# A minibinder against a helix and loop of a response regulator

A glycine in a loop of the target, having no side chain, leaves its backbone open to a partner. Beside it runs a helix bearing leucines and alanines, with glutamates along its margins. This site belongs to a Chromatiaceae response regulator containing a CheY-like receiver domain and an HTH DNA-binding domain, and the binder is a helical protein of 88 residues. All structures and binding outcomes here are computed predictions, not measurements.

Target sequence: MPDRLDRFRISPIRVLIAEDEALLRTAVAELLPQVAGSVVKVVSTCATRSQMLRDTRHLRPDVVLVDLRMPDRDGLLCTLGGAETIAALQRQWTEVRVICLSVHAEPDLVRACLDAGAAGYLGKGVLPEELWRAVRSVALGGRYVEPMLQARLDMHIAGAEAEVRSQLLAGRRGDVLRLLLEGHSPAEIAATLPITKKYVDKKIAEIKALLGVDTTIRIYRLCRELGLVDD

Starting binder: MSRWGKVYREVREALVEYARIASNPKSEEDIERATRIFYQLYMAMLALKALPPDSPEALRRFEKLLRVFKELVRRYGTPSQRRRVERI

Modelled complex:
């Protein structure tokens, strides 16, 4: 056990980055050490699933940061391989922590990756500080899902996304919601439809209850994430 | 070869490809591809900003590329993408 005595010193979190886009792969490899300092070491970067699996076997990183669109071997991109990629890692090395980095935010895909054993899921576009926070949390045995993705997942797990959309858009509630999302105040909405302001306030309360939120600003944010608002 | 030189070439190539696709996407695949290139560029710009420039020329090149990126995103990006690049 000689290596155990040497390993009682603080050692860096060893990260493997699996990303087929060279520019992004390079950028992430540079950014992590810059925000984390010597606490993180990027031990490998890989462009394919086969390379990732081989390097994981040889290097046994603490965290694998993986792009779900990474090709298997021959440059073929397959988004359907995301959960299978995670499962392949977890079948062989249950102690290796996996963070998914993806442009895809669909709740079913996020759920499939987490069910396959991913310890984290981040959208592409996260700031470097959030990327480091995710790596640190996951390396310490925690889990990290980007807060907006987690909110969407929670709503989807409740089995209500399609039903909630239907109820949100129905009748006068839908009329009120559409104007609210366009930036109109309750008084302006009342004048426009026209209906009483008391009735508008009642519909806003119903919308809050359907969405499980307590403020008007959260209505807008959640509806954007649900695809009810155009960019 | 300088680390900056290789990254700058890749950034410039990615900017050209982003401009080509984002200005006139022909399919959902084009929209998705433009989103991927945006993220590559965004992360690359953050990495370049964090690196000390090794010459006044390197700093000038970074500032030029960043201006081009911000303008392309202003024209073709989503509101969320615009907010992110404003912070660089």
């Amino acid at each position: 056990m000689p290596d155990r005595l040497d390993r009682f010193r603080i050692s860096p979190i060893r990260v493997l980055i699996a990303e087929d886009e060279a520019l992004l792969r390079t950028a992430v490899a540079e950014l992590l050490p810059q925000v984390a300092g010597s606490v993180v070491k990027v031990v490998s970067t890989c462009a394919t699933r086969s390379q990732m699996l081989r390097d994981t076997r040889h290097l046994r990183p603490d965290v694998v940061l993986v792009d779900l669109r990474m090709p298997d071997r021959d440059g073929l991109l397959c988004t359907l391989g995301g959960a299978e990629t995670i499962a392949a890692l977890q079948r062989q090395w249950t102690e290796v922590r996996v963070i998914c980095l993806s442009v895809h935010a669909e709740p079913d895909l996020v759920r499939a990756c987490l069910d396959a054993g991913a310890a984290g899921y981040l959208g592409k576009g996260v700031l470097p500080e959030e990327l480091w926070r995710a790596v640190r949390s996951v390396a310490l045995g925690g889990r990290y899902v980007e807060p907006m993705l987690q909110a969407r997942l929670d709503m989807h797990i409740a089995g209500a996304e399609a039903e909630v959309r239907s109820q949100l858009l129905a009748g006068r509630r839908g009329d009120v919601l559409r104007l609210l999302l366009e930036g109109h105040s309750p008084a302006e909405i009342a004048a426009t439809l026209p209906i009483t302001k008391k009735y508008v306030d009642k519909k806003i309360a119903e919308i809050k209850a359907l969405l499980g939120v307590d403020t008007t600003i959260r209505i807008y944010r959640l509806c954007r994430e649900l695809g009810l608002v155009d960019d | 070869m300088s680390r900056w030189g290789k990254v700058y070439r890749e950034v410039r190539e990615a900017l050209v490809e982003y401009a080509r696709i984002a200005s006139n996407p022909k399919s959902e695949e084009d929209i998705e591809r433009a989103t991927r290139i945006f993220y590559q560029l965004y992360m690359a710009m953050l990495a370049l900003k964090a690196l000390p420039p090794d010459s006044p020329e390197a700093l000038r090149r970074f500032e030029k590329l960043l201006r081009v990126f911000k303008e392309l995103v202003r024209r073709y990006g989503t509101p969320s993408q615009r907010r992110r690049v404003e912070r660089i």

At the outset, binder helix 2 lies against the target helix from L23 to Q34 and reaches the loop around that glycine, target G125. Binder helices 1 and 4 add contacts at the sides. Every substitution is in the binder, and each mutant is compared with the reference, meaning the best design so far.

## Around the start of the target helix

What is your verdict on V11->A: a help, a hindrance, or neither for predicted binding?

Neither, really. Binder V11, in helix 1, only grazes target L23, and alanine does the same. The larger side chain seems to contribute little, and the starting design remains the reference.

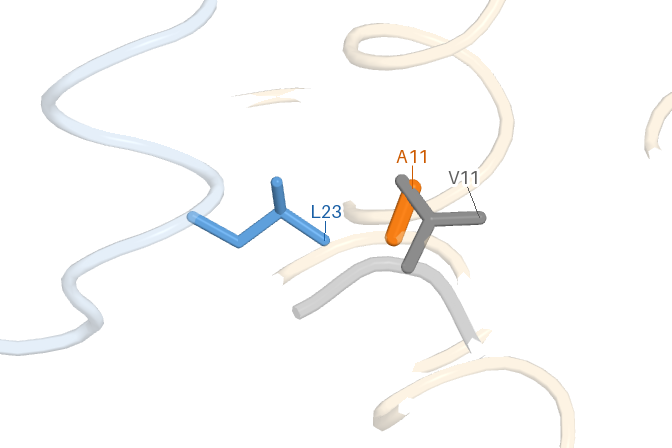
V11->A beside target L23, with the old side chain in gray, the new one in orange and the target in blue. These views use one predicted model apiece and draw its polar contacts as dashes; a bond that most other predictions lack is treated as absent in the text.

Does Q40->L make the binder less effective in the prediction?

Yes, far less effective. Binder Q40, in helix 2, hydrogen-bonds to target E21 and rests against both E21 and L23. The mutant cannot be placed reliably on the target, so there are no new contacts to interpret. One possibility is that a branched, nonpolar side chain fits poorly beside the charged glutamate. The substitution is dropped.

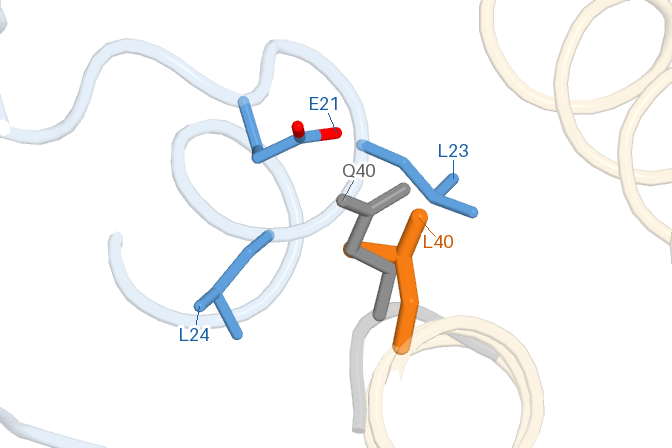
Q40->L with target E21, L23 and L24.

Would one expect the E10->M mutant to bind less well than the reference?

No, one would expect far better binding. Binder E10, in helix 1, hardly reaches target L23, whereas methionine settles against target A22 and L23. A flexible, nonpolar chain plausibly covers this hydrophobic patch better than a carboxylate, which prefers to stay in water. This mutant becomes the reference.

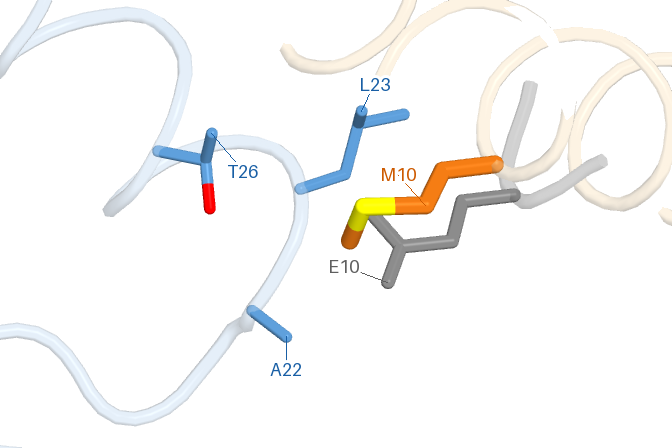
E10->M with target A22, L23 and T26.

## The glycine loop and the neighbouring leucines

Can you determine whether predicted binding rises after Y39->F?

It falls. In the reference, Y39 of binder helix 2 lies against target L24, K124 and G125 and hydrogen-bonds to the backbone of K124 and V126. Phenylalanine lacks the hydroxyl for those bonds and keeps only the G125 contact. Binder Y42 also loses touch with target L127, and binder M43 with target P128. The hydroxyl appears to help seat the ring against the loop, and Y39 stays.

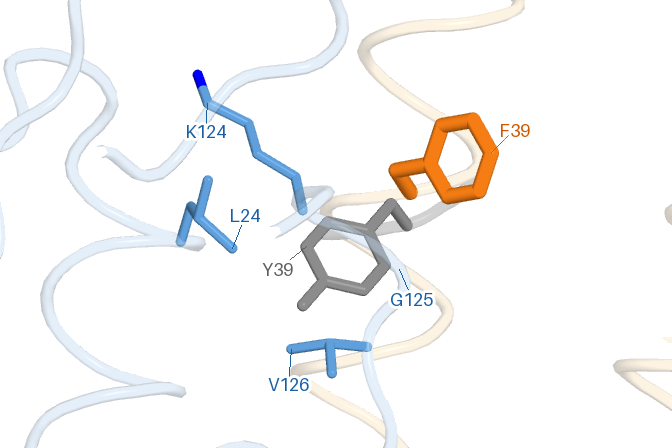
Y39->F with target L24, K124, G125 and V126.

Is modelled binding enhanced by Y39->K?

No, it is greatly diminished. Lysine likewise retains only target G125 among the tyrosine's partners, and binder R3 no longer rests against target E30. Lysine lacks the ring as well as the hydroxyl, and it brings a positive charge near target K124. Either could explain why it costs more than phenylalanine. The reference is unchanged.

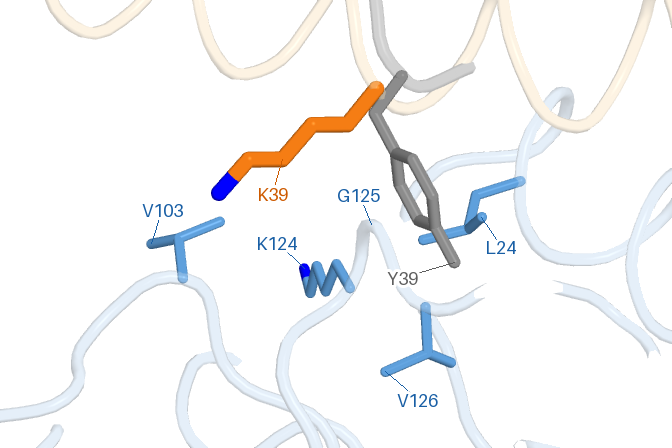
Y39->K with target L24, V103, K124, G125 and V126.

Would you call Q40->S a help, a hindrance, or neither for predicted binding?

A help. Serine gives up the glutamine's hydrogen bond to target E21 and sits against target L23 and L24. Elsewhere, binder M10, L41 and L51 gain contacts with target T26, L23 and Q34, respectively. There are losses too: binder R36 drops its salt bridge to target E21, and binder Y39 loses its contact with target L24 and its bond to the V126 backbone.

The glutamine's hydrogen bond is evidently dispensable, so its loss alone is unlikely to explain Q40->L. A reading that fits both mutants is that a small polar residue lets the helices settle together where a bulky nonpolar one does not. S40 joins M10 in the reference.

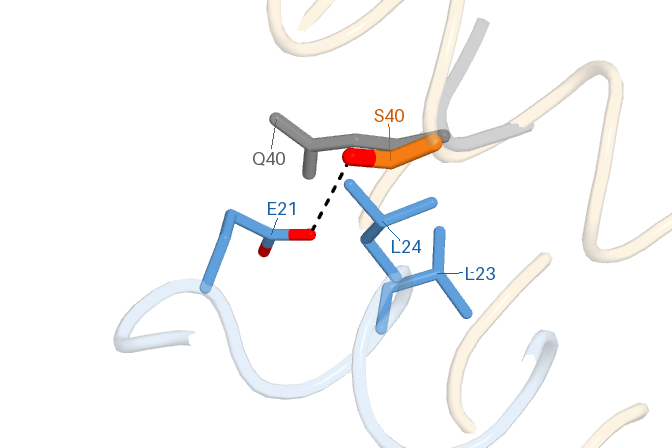
Q40->S with target E21, L23 and L24.

## Along the target helix and out to the rim

Does A47->I render the binder less effective, as modelled?

Yes, less effective. Binder A47, in helix 2, meets target A27 and L31. Isoleucine keeps both and adds target V28, but the binder shifts. Binder V11 now touches target L23, and binder R36 forms salt bridges with target E19 and D20. Meanwhile, binder S40, L46 and A50 part from target L24, L31 and Q34, respectively. The branched side chain probably levers helix 2 out of position, and alanine is retained.

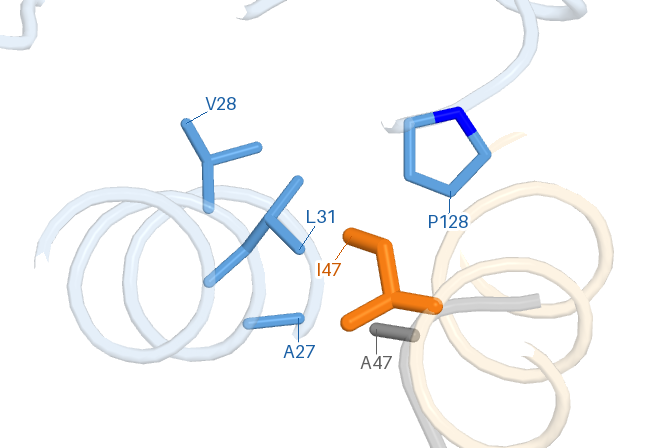
A47->I with target A27, V28, L31 and P128, the old binder superimposed on the new pose.

Would one anticipate weaker binding from A47->R than from the reference?

Yes, much weaker binding is predicted. Arginine keeps the alanine's contacts with target A27 and L31, and adds a hydrogen bond to target T26 and a salt bridge to target E30. Binder V11, T35 and R36 also pick up target L23, V103 and E19, respectively. However, packing is lost between binder R3 and target E30, binder M10 and target T26, and binder S40 and target L24.

As with isoleucine, extra bulk seems to buy new contacts at the expense of the existing fit, and arginine may also compete with binder R3 and M10 for their partners. A47 stays.

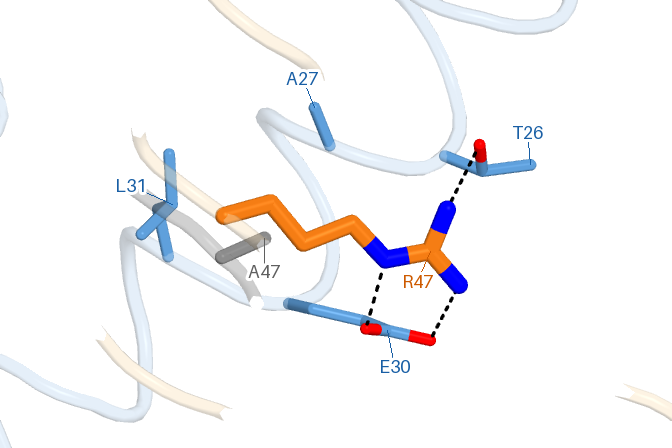
A47->R with target T26, A27, E30 and L31.

Does computed binding rise after S80->E?

No, it stays flat. Neither serine nor glutamate at this position in binder helix 4 makes a lasting contact with the target. Binder R36 gains a contact with target V103, to no evident benefit, and the substitution is not carried forward.

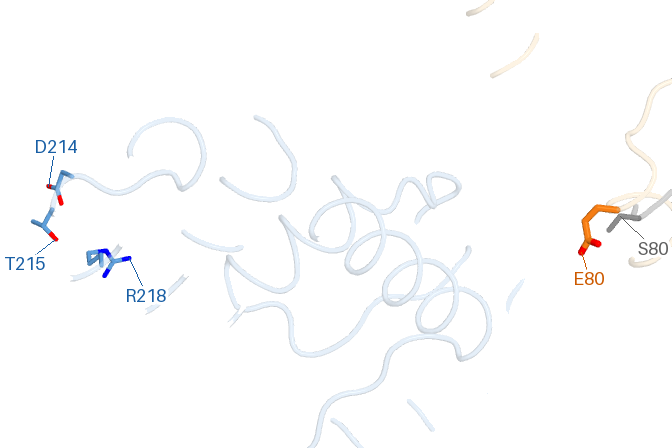
S80->E with target D214, T215 and R218.

Is predicted binding enhanced by A50->I?

No, it is diminished. Binder A50, at the end of helix 2, touches target Q34, and isoleucine reaches target L31 as well. Binder V11 gains target L23, but binder M10 loses target T26. Added bulk may again disturb how the binder sits along the target helix, so the reference keeps its alanine.

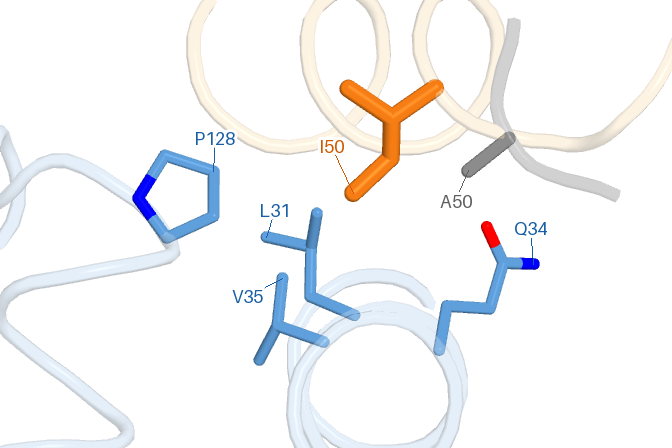
A50->I with target L31, Q34, V35 and P128.

How would you judge P52->A for modelled binding: a help, a hindrance, or neither?

Neither. Binder P52, in the loop after helix 2, merely brushes target Q34, and alanine has no persistent contact. The rigid proline ring seems to matter little to the interface. The reference stands.

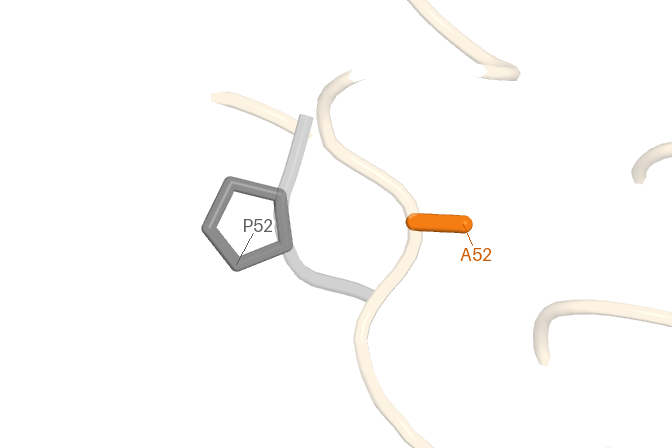
P52->A with the old binder superimposed on the new pose and no target residue near enough to draw.

Is R83->K predicted to make the binder less effective?

No, about equally effective. The substitution preserves a positive charge in binder helix 4, and neither side chain engages the target consistently, which fits the lack of change. R83 remains.

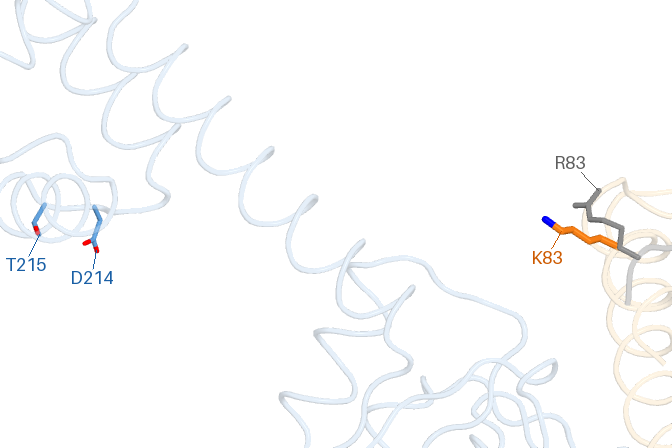
R83->K with target D214 and T215.

## The hydrophobic junction and its flanks

Would one expect the L46->F mutant to bind less well than the reference?

No, better binding is expected. Binder L46, in helix 2, lies against target L31 and P128, and phenylalanine keeps both while extending to target L127. Binder Y42 gains a hydrogen bond to the target G125 backbone, binder M43 reaches target A27, and binder R36 recovers its salt bridge with target E21, although binder A47 loses target L31.

The broad ring plausibly spans the nonpolar surface where the target's helix and loop meet. F46 enters the reference alongside M10 and S40.

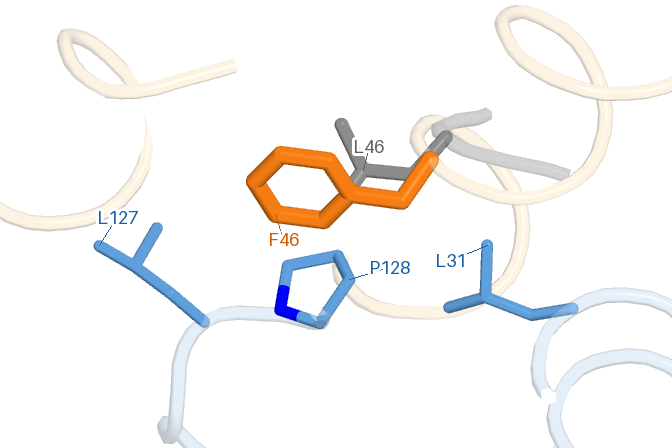
L46->F with target L31, L127 and P128.

Can you tell whether predicted binding rises after R36->Y?

It stays level. Binder R36, in helix 2, forms a salt bridge with target E21, while tyrosine only skims target K124. That ion pair may be worth little, as is common where water competes for the charges. The reference keeps R36.

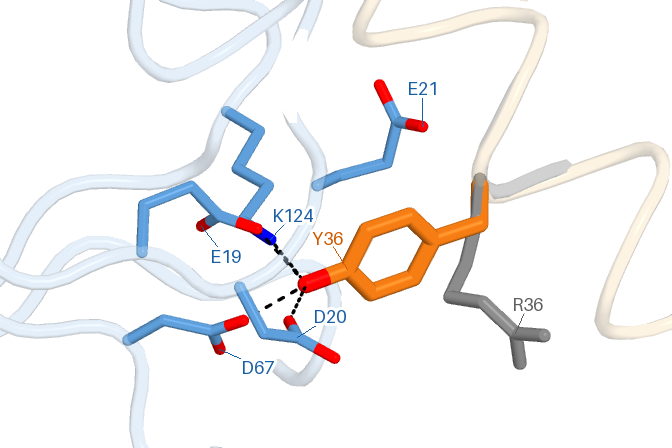
R36->Y with target E19, D20, E21, D67 and K124.

Is computed binding enhanced by R87->E?

No, it is essentially unaltered. Arginine and glutamate at this position in binder helix 4 both lean on target L127. The contact probably uses the nonpolar stem that each possesses, which would explain why reversing the charge matters so little. R87 stays.

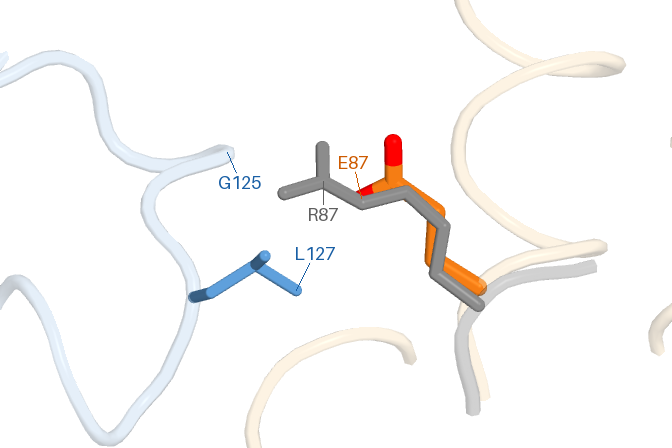
R87->E with target G125 and L127.

What is your verdict on M43->L: does it help predicted binding, hinder it, or neither?

Neither, really. Binder M43, in the middle of helix 2, touches target L24, A27 and L31, whereas leucine touches only L24. Both are hydrophobic, but the contacts do not explain why the shorter reach carries no clear cost. M43 is retained.

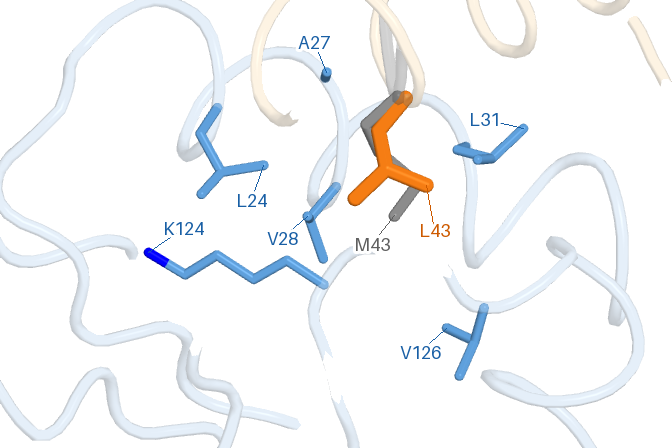
M43->L with target L24, A27, V28, L31, K124 and V126.

## The interface as a whole

The best design overall is E10->M/Q40->S/L46->F. It is predicted to bind far better than the starting design, and its interface is modelled with confidence.

Its sequence: MSRWGKVYRMVREALVEYARIASNPKSEEDIERATRIFYSLYMAMFALKALPPDSPEALRRFEKLLRVFKELVRRYGTPSQRRRVERI

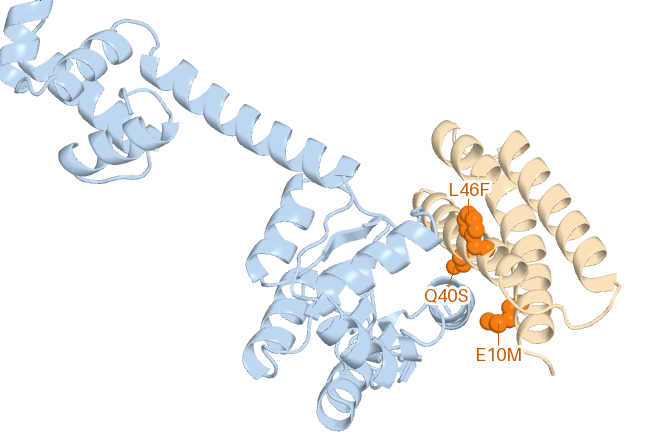
The whole final complex, with the target in pale blue, the binder in pale orange and the side chains changed by E10->M/Q40->S/L46->F as orange spheres.

The predictions favor a binder that covers the target's hydrophobic surface with side chains sized to each position. Binder helix 2 carries most of the interface, with phenylalanine at 46 spanning target L31, L127 and P128, and either methionine or leucine at 43 meeting target L24. In binder helix 1, methionine at 10 is strongly preferred to glutamate against target A22, L23 and T26.

At the target's glycine loop, the predictions favor tyrosine at binder position 39 over phenylalanine and especially over lysine. Binder Y42 and R84 hydrogen-bond to the target G125 backbone, and binder R3 and R33 pair with target E30 and E21, respectively, though no mutant tests these residues. Binder positions 11, 36, 52, 80, 83 and 87 tolerate the substitutions tried.

Directly against the target helix, the predictions favor small binder residues: serine at 40 and alanine at 47 and 50. They argue against leucine at 40, isoleucine or arginine at 47, and isoleucine at 50, even where the larger side chain makes additional contacts of its own.